The target is the metallopeptidase ImmA from Flavonifractor plautii, or possibly one domain of it. The site combines the exposed edge of a β-sheet with neighbouring loops and short stretches of helix.

Target sequence: MDTKVIAEAMCRKYETRNPFDLAASLGIIVLHEPLGEILGYYNRCYKQKFIHINEELDGYLATFTCAHEVAHAILHPNLSTPFLRAHTRFSVEKFENEADRFALDFLYDDNELLPFLERTISDAAAYMGVPQRLAKYRMGTISLF

Starting binder, a 74-residue minibinder: MDYEFHFWPLLNGDPYKQYEVFRRHFRRQKALAVKLARRAGASEERIEEIIREIEEDEKLVERILLEAARRRRR

Co-folded model of the target and the binder:
């Protein structure tokens, strides 16, 4: 799955890289509530879509979490992760990885990241606020022509 | 399907704390599903089907988290 193509299409269609704006444009209600150690989750009840964000998050972590959950709404419609977990050992991690990749592809413009091509992955990771493995992914998706 | 639920249990987290979060979630979602479906004119049979879908996910989450709790006690 090419999450970069999808994320760029969403950015163009809704004219935003703010995942809270994207969620609103898609008719998703975002709730900030006590979730303990869980950062967030996505669900749809009947026709209504919800993103739940841990109310203790702020800054980039809340923003990244929102982008990750919006990714599930866009990329993984009509899934039940408890069902998949019960019947497979494996496939839910794939969907979580896709959501993480979408989040970085949506949040950051390639042009914003160009200065980090001559810097360490650690510097790029600090800038994006993510682990180095995700920063390495995102830097590898930059289009230079 | 009238219900989706996207959740990764935190395998290194506390399964009892996670269960309490999702128990509240499932309770609220069942109540909301009844409310939304009735407003839309759904039959009682359809409403019962939606509740069963939510309850199937609830049972699966409970099983996953209870198994994680058993492993921690060993």

The binder's N-terminal segment pairs through its backbone with target Y42, R44 and Y46 on one side and T81 on the other. Its first helix runs from target I38 past Y41 to Y46, and its second covers target P82 to A86. All structures and binding outcomes here are computer predictions, not measurements. Mutations always refer to the binder, and each variant is compared with the parent sequence, the best design up to that point.

The first variant combines F22Y, A33M and A37L in the first helix. F22 rests on target I38 and Y41, while the alanines only graze target C45 and Y46. Predicted binding is much weaker, and the model cannot place the binder reliably. Larger side chains may crowd the helix against the sheet, or the added hydroxyl may suit the greasy patch poorly.

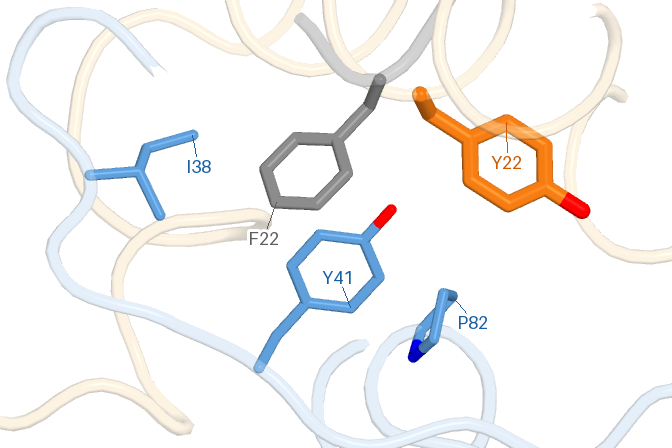
F22Y near target I38, Y41 and P82, with the old side chain in gray, the new one in orange and target residues in blue. Throughout, dashed lines are the polar contacts of just the one model drawn; the description keeps to bonds found in a majority of the models.

F7Y comes with R24Q. Loop residue F7 hydrogen-bonds through its backbone to target T81, and R24, in the first helix, lies at the fringe of target P34. The modelled interface deteriorates sharply. No dependable bound structure emerges, so contacts cannot explain why these modest changes cost so much.

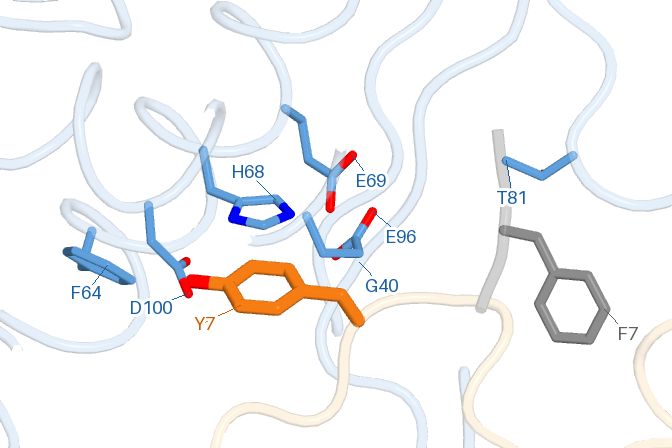
F7Y overlaid on the parent's pose, with target G40, F64, H68, E69, T81, E96 and D100.

W8F and D57T each alter a hydrogen-bonding side chain. Loop residue W8 lies against target V92 and E96, bonding to the former's backbone and to the latter, while D57 in the second helix bonds to target S80 and touches P82. The modelled interface improves, and this becomes the parent sequence. F8 loses the hydrogen bonds but packs along target V92, E93 and E96, and T57 merely brushes P82. Binder Y3 settles on target R44 and C45, and the F5 backbone now bonds to target S80, though binder L36 leaves target Y46. The smaller ring or the loss of a partly buried charge may let the strand seat better, but the two effects are not separated.

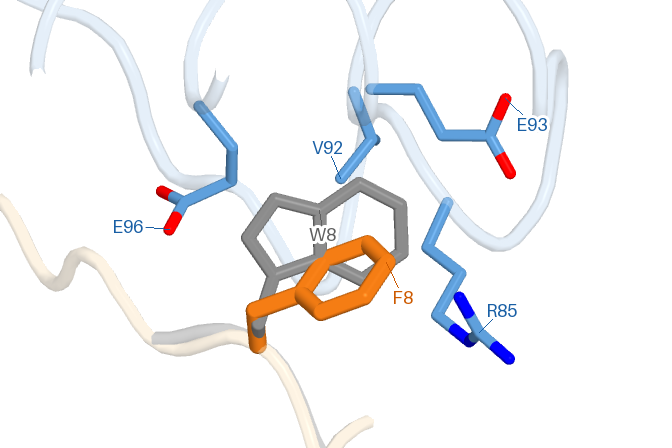
W8F among target R85, V92, E93 and E96.

The next variant carries H6R, F8Y and Q18A. Strand residue H6 nestles among target Y42, H72, H76 and L79 in a network of hydrogen bonds, F8 lies on target V92, E93 and E96, and Q18 contacts target E37 and I38. Together the mutations are predicted to be very harmful, leaving the binder's position uncertain. A long, charged arginine plausibly misfits the histidine's niche, though the other changes may contribute.

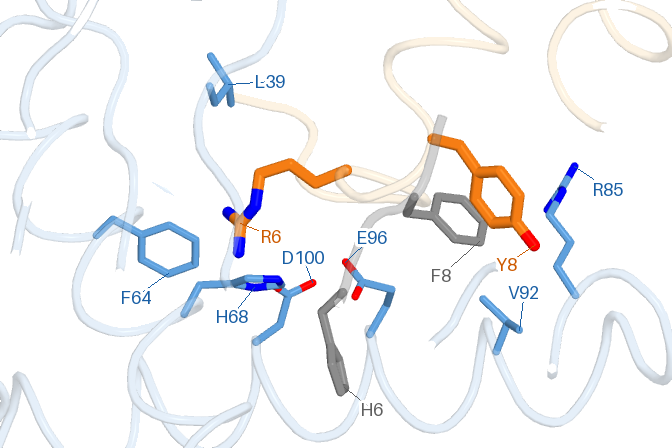
H6R and F8Y overlaid on the parent's pose, with target L39, F64, H68, R85, V92, E96 and D100.

F5L and V21G change two hydrophobic contacts: strand residue F5 sits between target Y41 and P82, and V21 covers target L35 and I38. Modelled binding becomes far weaker, with no trustworthy complex. Both mutations remove nonpolar surface, and glycine may also loosen the first helix.

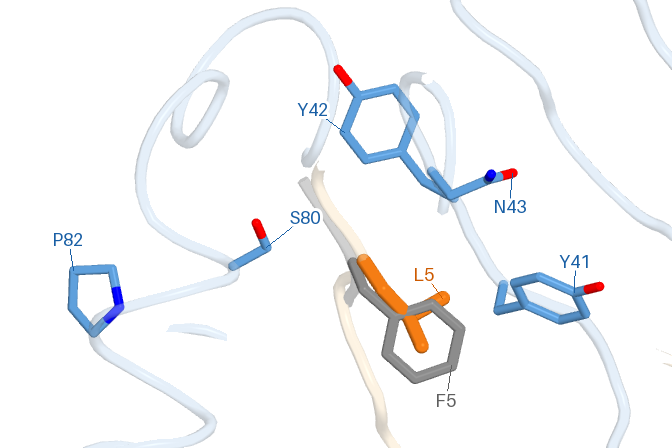
F5L beside target Y41, Y42, N43, S80 and P82.

F5H is tried with L10R and G13R. F5 bridges target Y41 and P82, and in the following loop L10 touches target E37 and I38 while G13 skims E37. The modelled interface deteriorates badly and has no well-defined arrangement. Histidine may be too polar a substitute for F5, and replacing glycine may strain the loop, but no single mutation can be blamed.

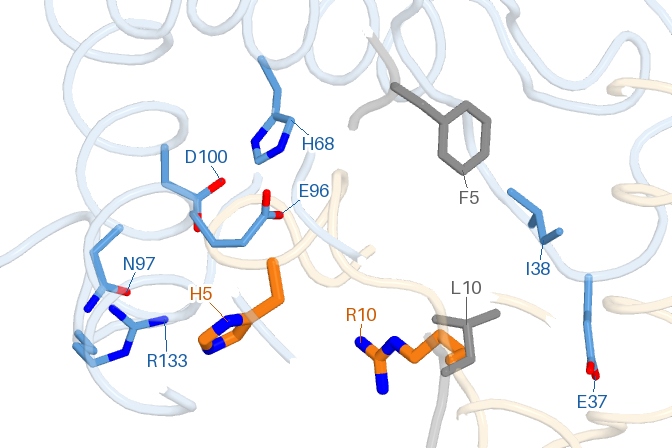
F5H and L10R overlaid on the parent's pose, with target E37, I38, H68, E96, N97, D100 and R133.

E4P is paired with L10V. Strand residue E4 makes backbone hydrogen bonding and a salt bridge with target R44, bonds to the N78 backbone and touches Y42 and P77; L10 leans on target E37 and I38. Predicted binding is much weaker, and the binder finds no convincing placement. Proline lacks both the charge and the backbone NH, which probably undermines strand pairing.

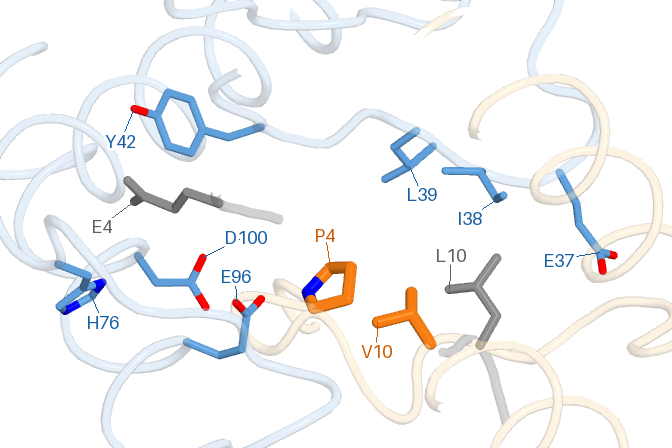
E4P and L10V overlaid on the parent's pose, with target E37, I38, L39, Y42, H76, E96 and D100.

Y3F, F7W and F22Y exchange one aromatic for another. Y3 lies on target R44 and C45, the F7 backbone bonds to target T81, and F22 covers target I38 and Y41. The set is predicted to be strongly harmful. F3 hardly reaches the sheet, W7 touches target L84 but loses the T81 bond, and Y22 keeps only I38. Binder F5 also loses its bond to target S80. Although F8 gains target L79 and F95, the strand seems to have slipped from its best fit.

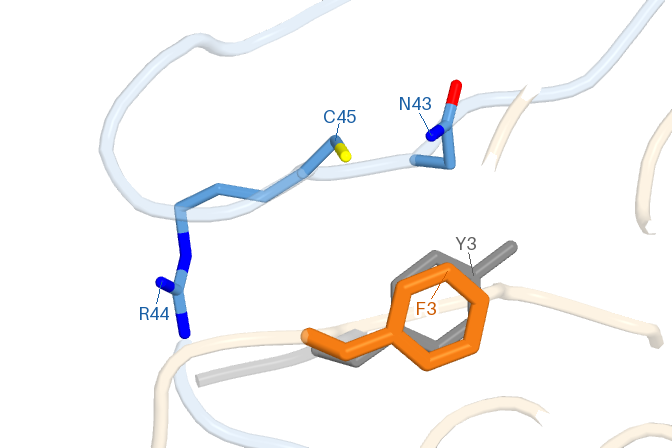
Y3F next to target N43, R44 and C45.

Another variant joins Y3L to F22Y, replacing the ring on target R44 and C45 and the ring on target I38 and Y41. Again the modelled interface deteriorates severely, this time without a reliable structure. F22Y has now appeared with three sets of partners, always with a large loss, which makes it suspect without clearing Y3L.

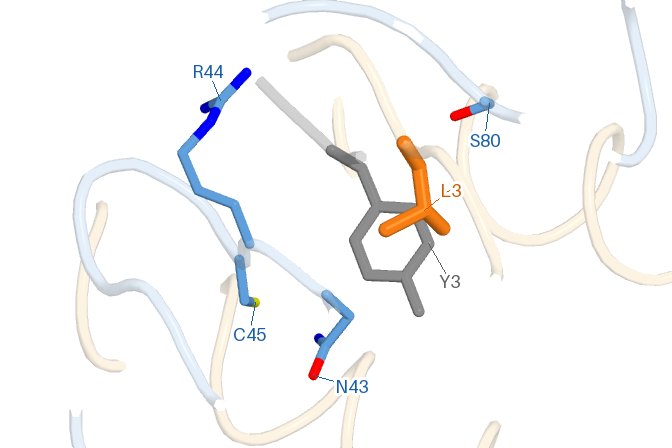
Y3L overlaid on the parent's pose, with target N43, R44, C45 and S80.

E4H, L11E and L36M are made together. E4 holds the salt bridge to target R44, loop residue L11 has no lasting target contact, and L36 in the first helix grazes target C45, Y46 and Q48. Predicted binding is far weaker. H4 still hydrogen-bonds to R44 but loses the salt bridge, the bond to target N78 and the packing on Y42 and P77. M36 reaches target Q48, and E11 stays out of contact. The missing carboxylate is a likely cause.

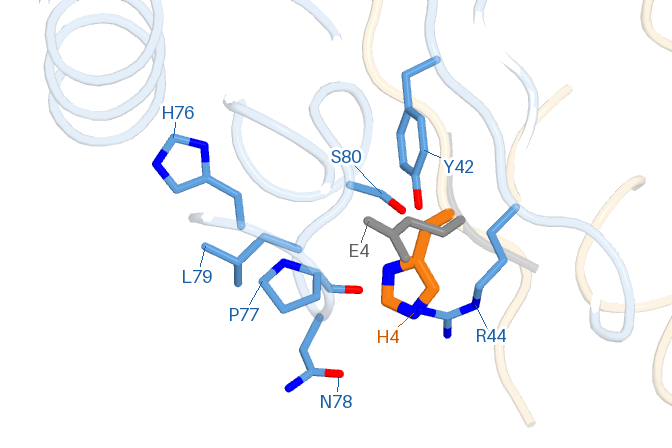
E4H with target Y42, R44, H76, P77, N78, L79 and S80.

Y3W and T57F enlarge the strand residue on target R44 and C45 and the helix residue at the edge of target P82. This pair is predicted to be very harmful, and the model settles on no credible complex. Either ring may be too bulky for the space beside the binder's strand.

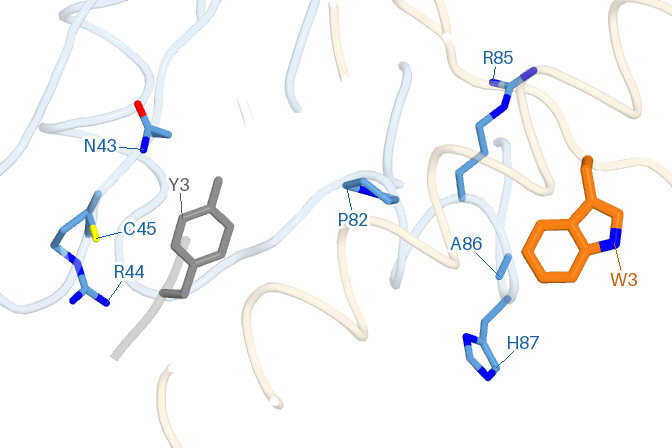
Y3W overlaid on the parent's pose, with target N43, R44, C45, P82, R85, A86 and H87.

E4K reverses the charge facing target R44, while A42P changes a residue between the helices that just brushes target Y46. The modelled interface deteriorates greatly, leaving the binding mode unresolved. Lysine would be expected to repel R44, and proline may distort the turn. Proline, histidine and lysine at binder position 4 all accompany large losses, consistent with a need for the acid.

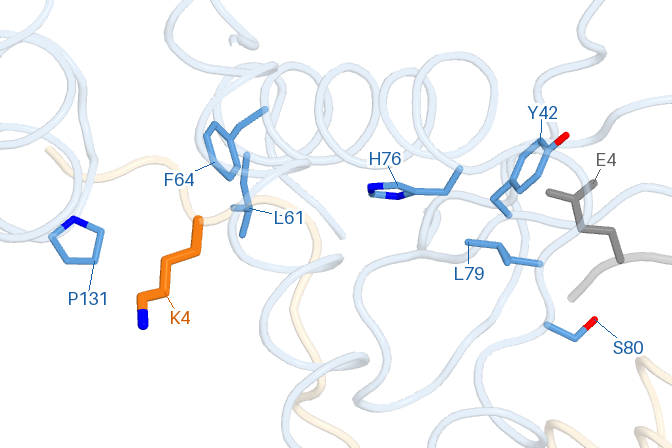
E4K overlaid on the parent's pose, with target Y42, L61, F64, H76, L79, S80 and P131.

M1P, D2L and L10R alter the N-terminus and the loop after the strand. M1 touches target N78 and bonds through its backbone to R44, D2 pairs with and packs on target Y46, and L10 rests on target E37 and I38. Predicted binding is stronger, and all three mutations enter the parent sequence. P1 keeps the old contacts, and L2 holds Y46 while adding a backbone bond to R44. R10 bonds to the E37 backbone and packs on target L39, and binder L36 and I50 meet target C45. Leucine may suit the tyrosine face better than aspartate, and arginine may suit the acidic loop, but the credit is shared. The earlier loss with L10R probably owed more to F5H or G13R.

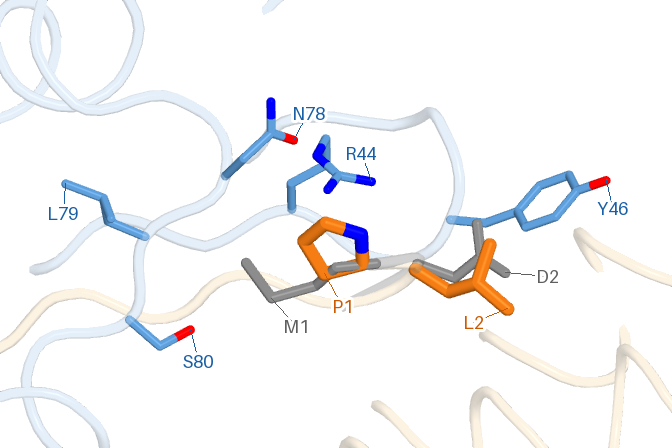
D2L and M1P with target R44, Y46, N78, L79 and S80.

Q18I and F22L change neighbouring turns of the first helix, where both residues touch target I38 and F22 also reaches Y41. The modelled interface deteriorates. Both replacements keep I38, but L22 loses Y41, as Y22 did, suggesting that phenylalanine best spans the two. Elsewhere, binder Y3 leaves target R44, and binder R71 comes close to the like charge of target R85.

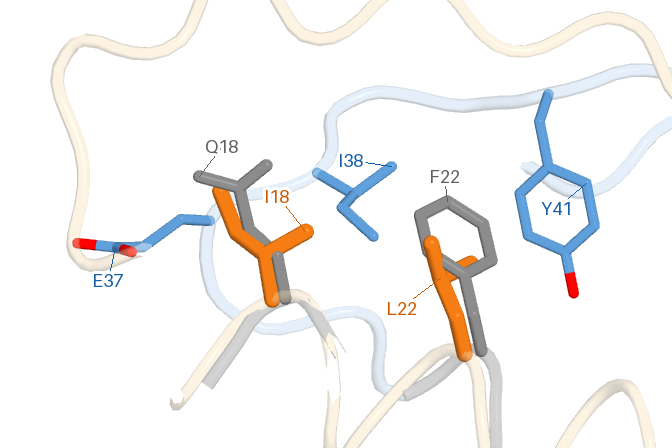
Q18I and F22L against target E37, I38 and Y41.

Q18I returns with F7L and R46K. F7 now packs on target P82 as well as bonding to T81, Q18 touches target I38, and binder R46 in the second helix skims target Y46. The combination is predicted to be harmful. L7 loses both contacts and only brushes target I38, G40 and Y41, while I18 keeps I38 and K46 packs on Y46. The lost T81 bond may matter, as with W7, although Q18I could also contribute.

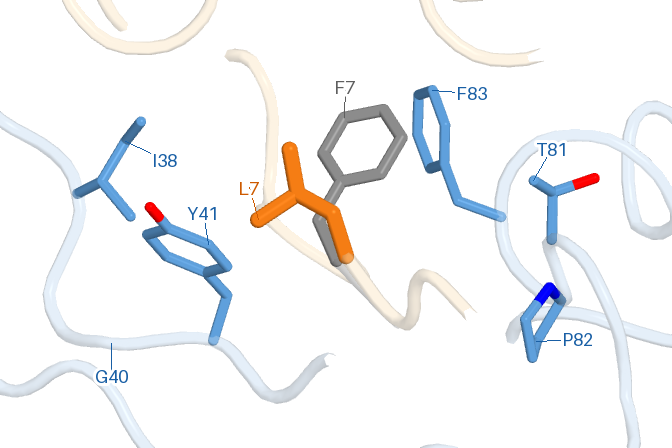
F7L with target I38, G40, Y41, T81, P82 and F83.

Q29N shortens a first-helix side chain that hydrogen-bonds to target N43, and E48R reverses a second-helix charge with no stable target contact. Predicted binding is weaker. N29 loses the bond and R48 remains away from the target, so asparagine is probably too short, though an indirect effect of the charge change is possible.

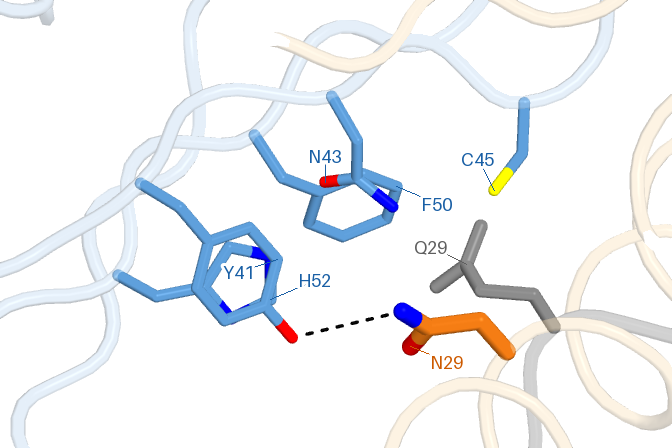
Q29N near target Y41, N43, C45, F50 and H52.

The best design overall carries M1P, D2L, W8F, L10R and D57T. Its interface is modelled with confidence, and its predicted binding is much stronger than that of the starting binder.

Final sequence: PLYEFHFFPRLNGDPYKQYEVFRRHFRRQKALAVKLARRAGASEERIEEIIREIEETEKLVERILLEAARRRRR

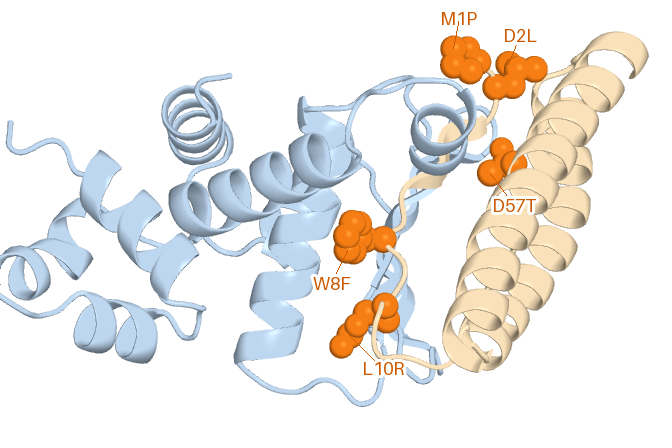
The final complex, with the target in pale blue, the binder in pale orange and side chains that differ from the start as orange spheres.

The predictions favor a binder whose N-terminal segment pairs with target Y42, R44 and Y46 and also bonds to S80 and T81. Along it, they favor tyrosine at binder position 3, an acid at 4 facing target R44, phenylalanine at 5 between target Y41 and P82, histidine at 6 beside target H72 and H76, and phenylalanine at 7. The preferred combinations also put proline at 1, leucine at 2 on target Y46, phenylalanine at 8 on target V92, arginine at 10 by target E37 and a small, neutral threonine at 57.

In the helices, the favored design keeps binder V21 and F22 on the hydrophobic patch around target I38, Q29 long enough to reach target N43, and L60, V61 and I64 over target P82. The predictions disfavor losing the acid at 4, replacing the rings at 3, 5, 7 or 22 even with close relatives, and adding bulk at 33, 37 or 57. Since every variant changes several residues, these preferences are inferences from combinations, firmest where a position gives the same result with different partners.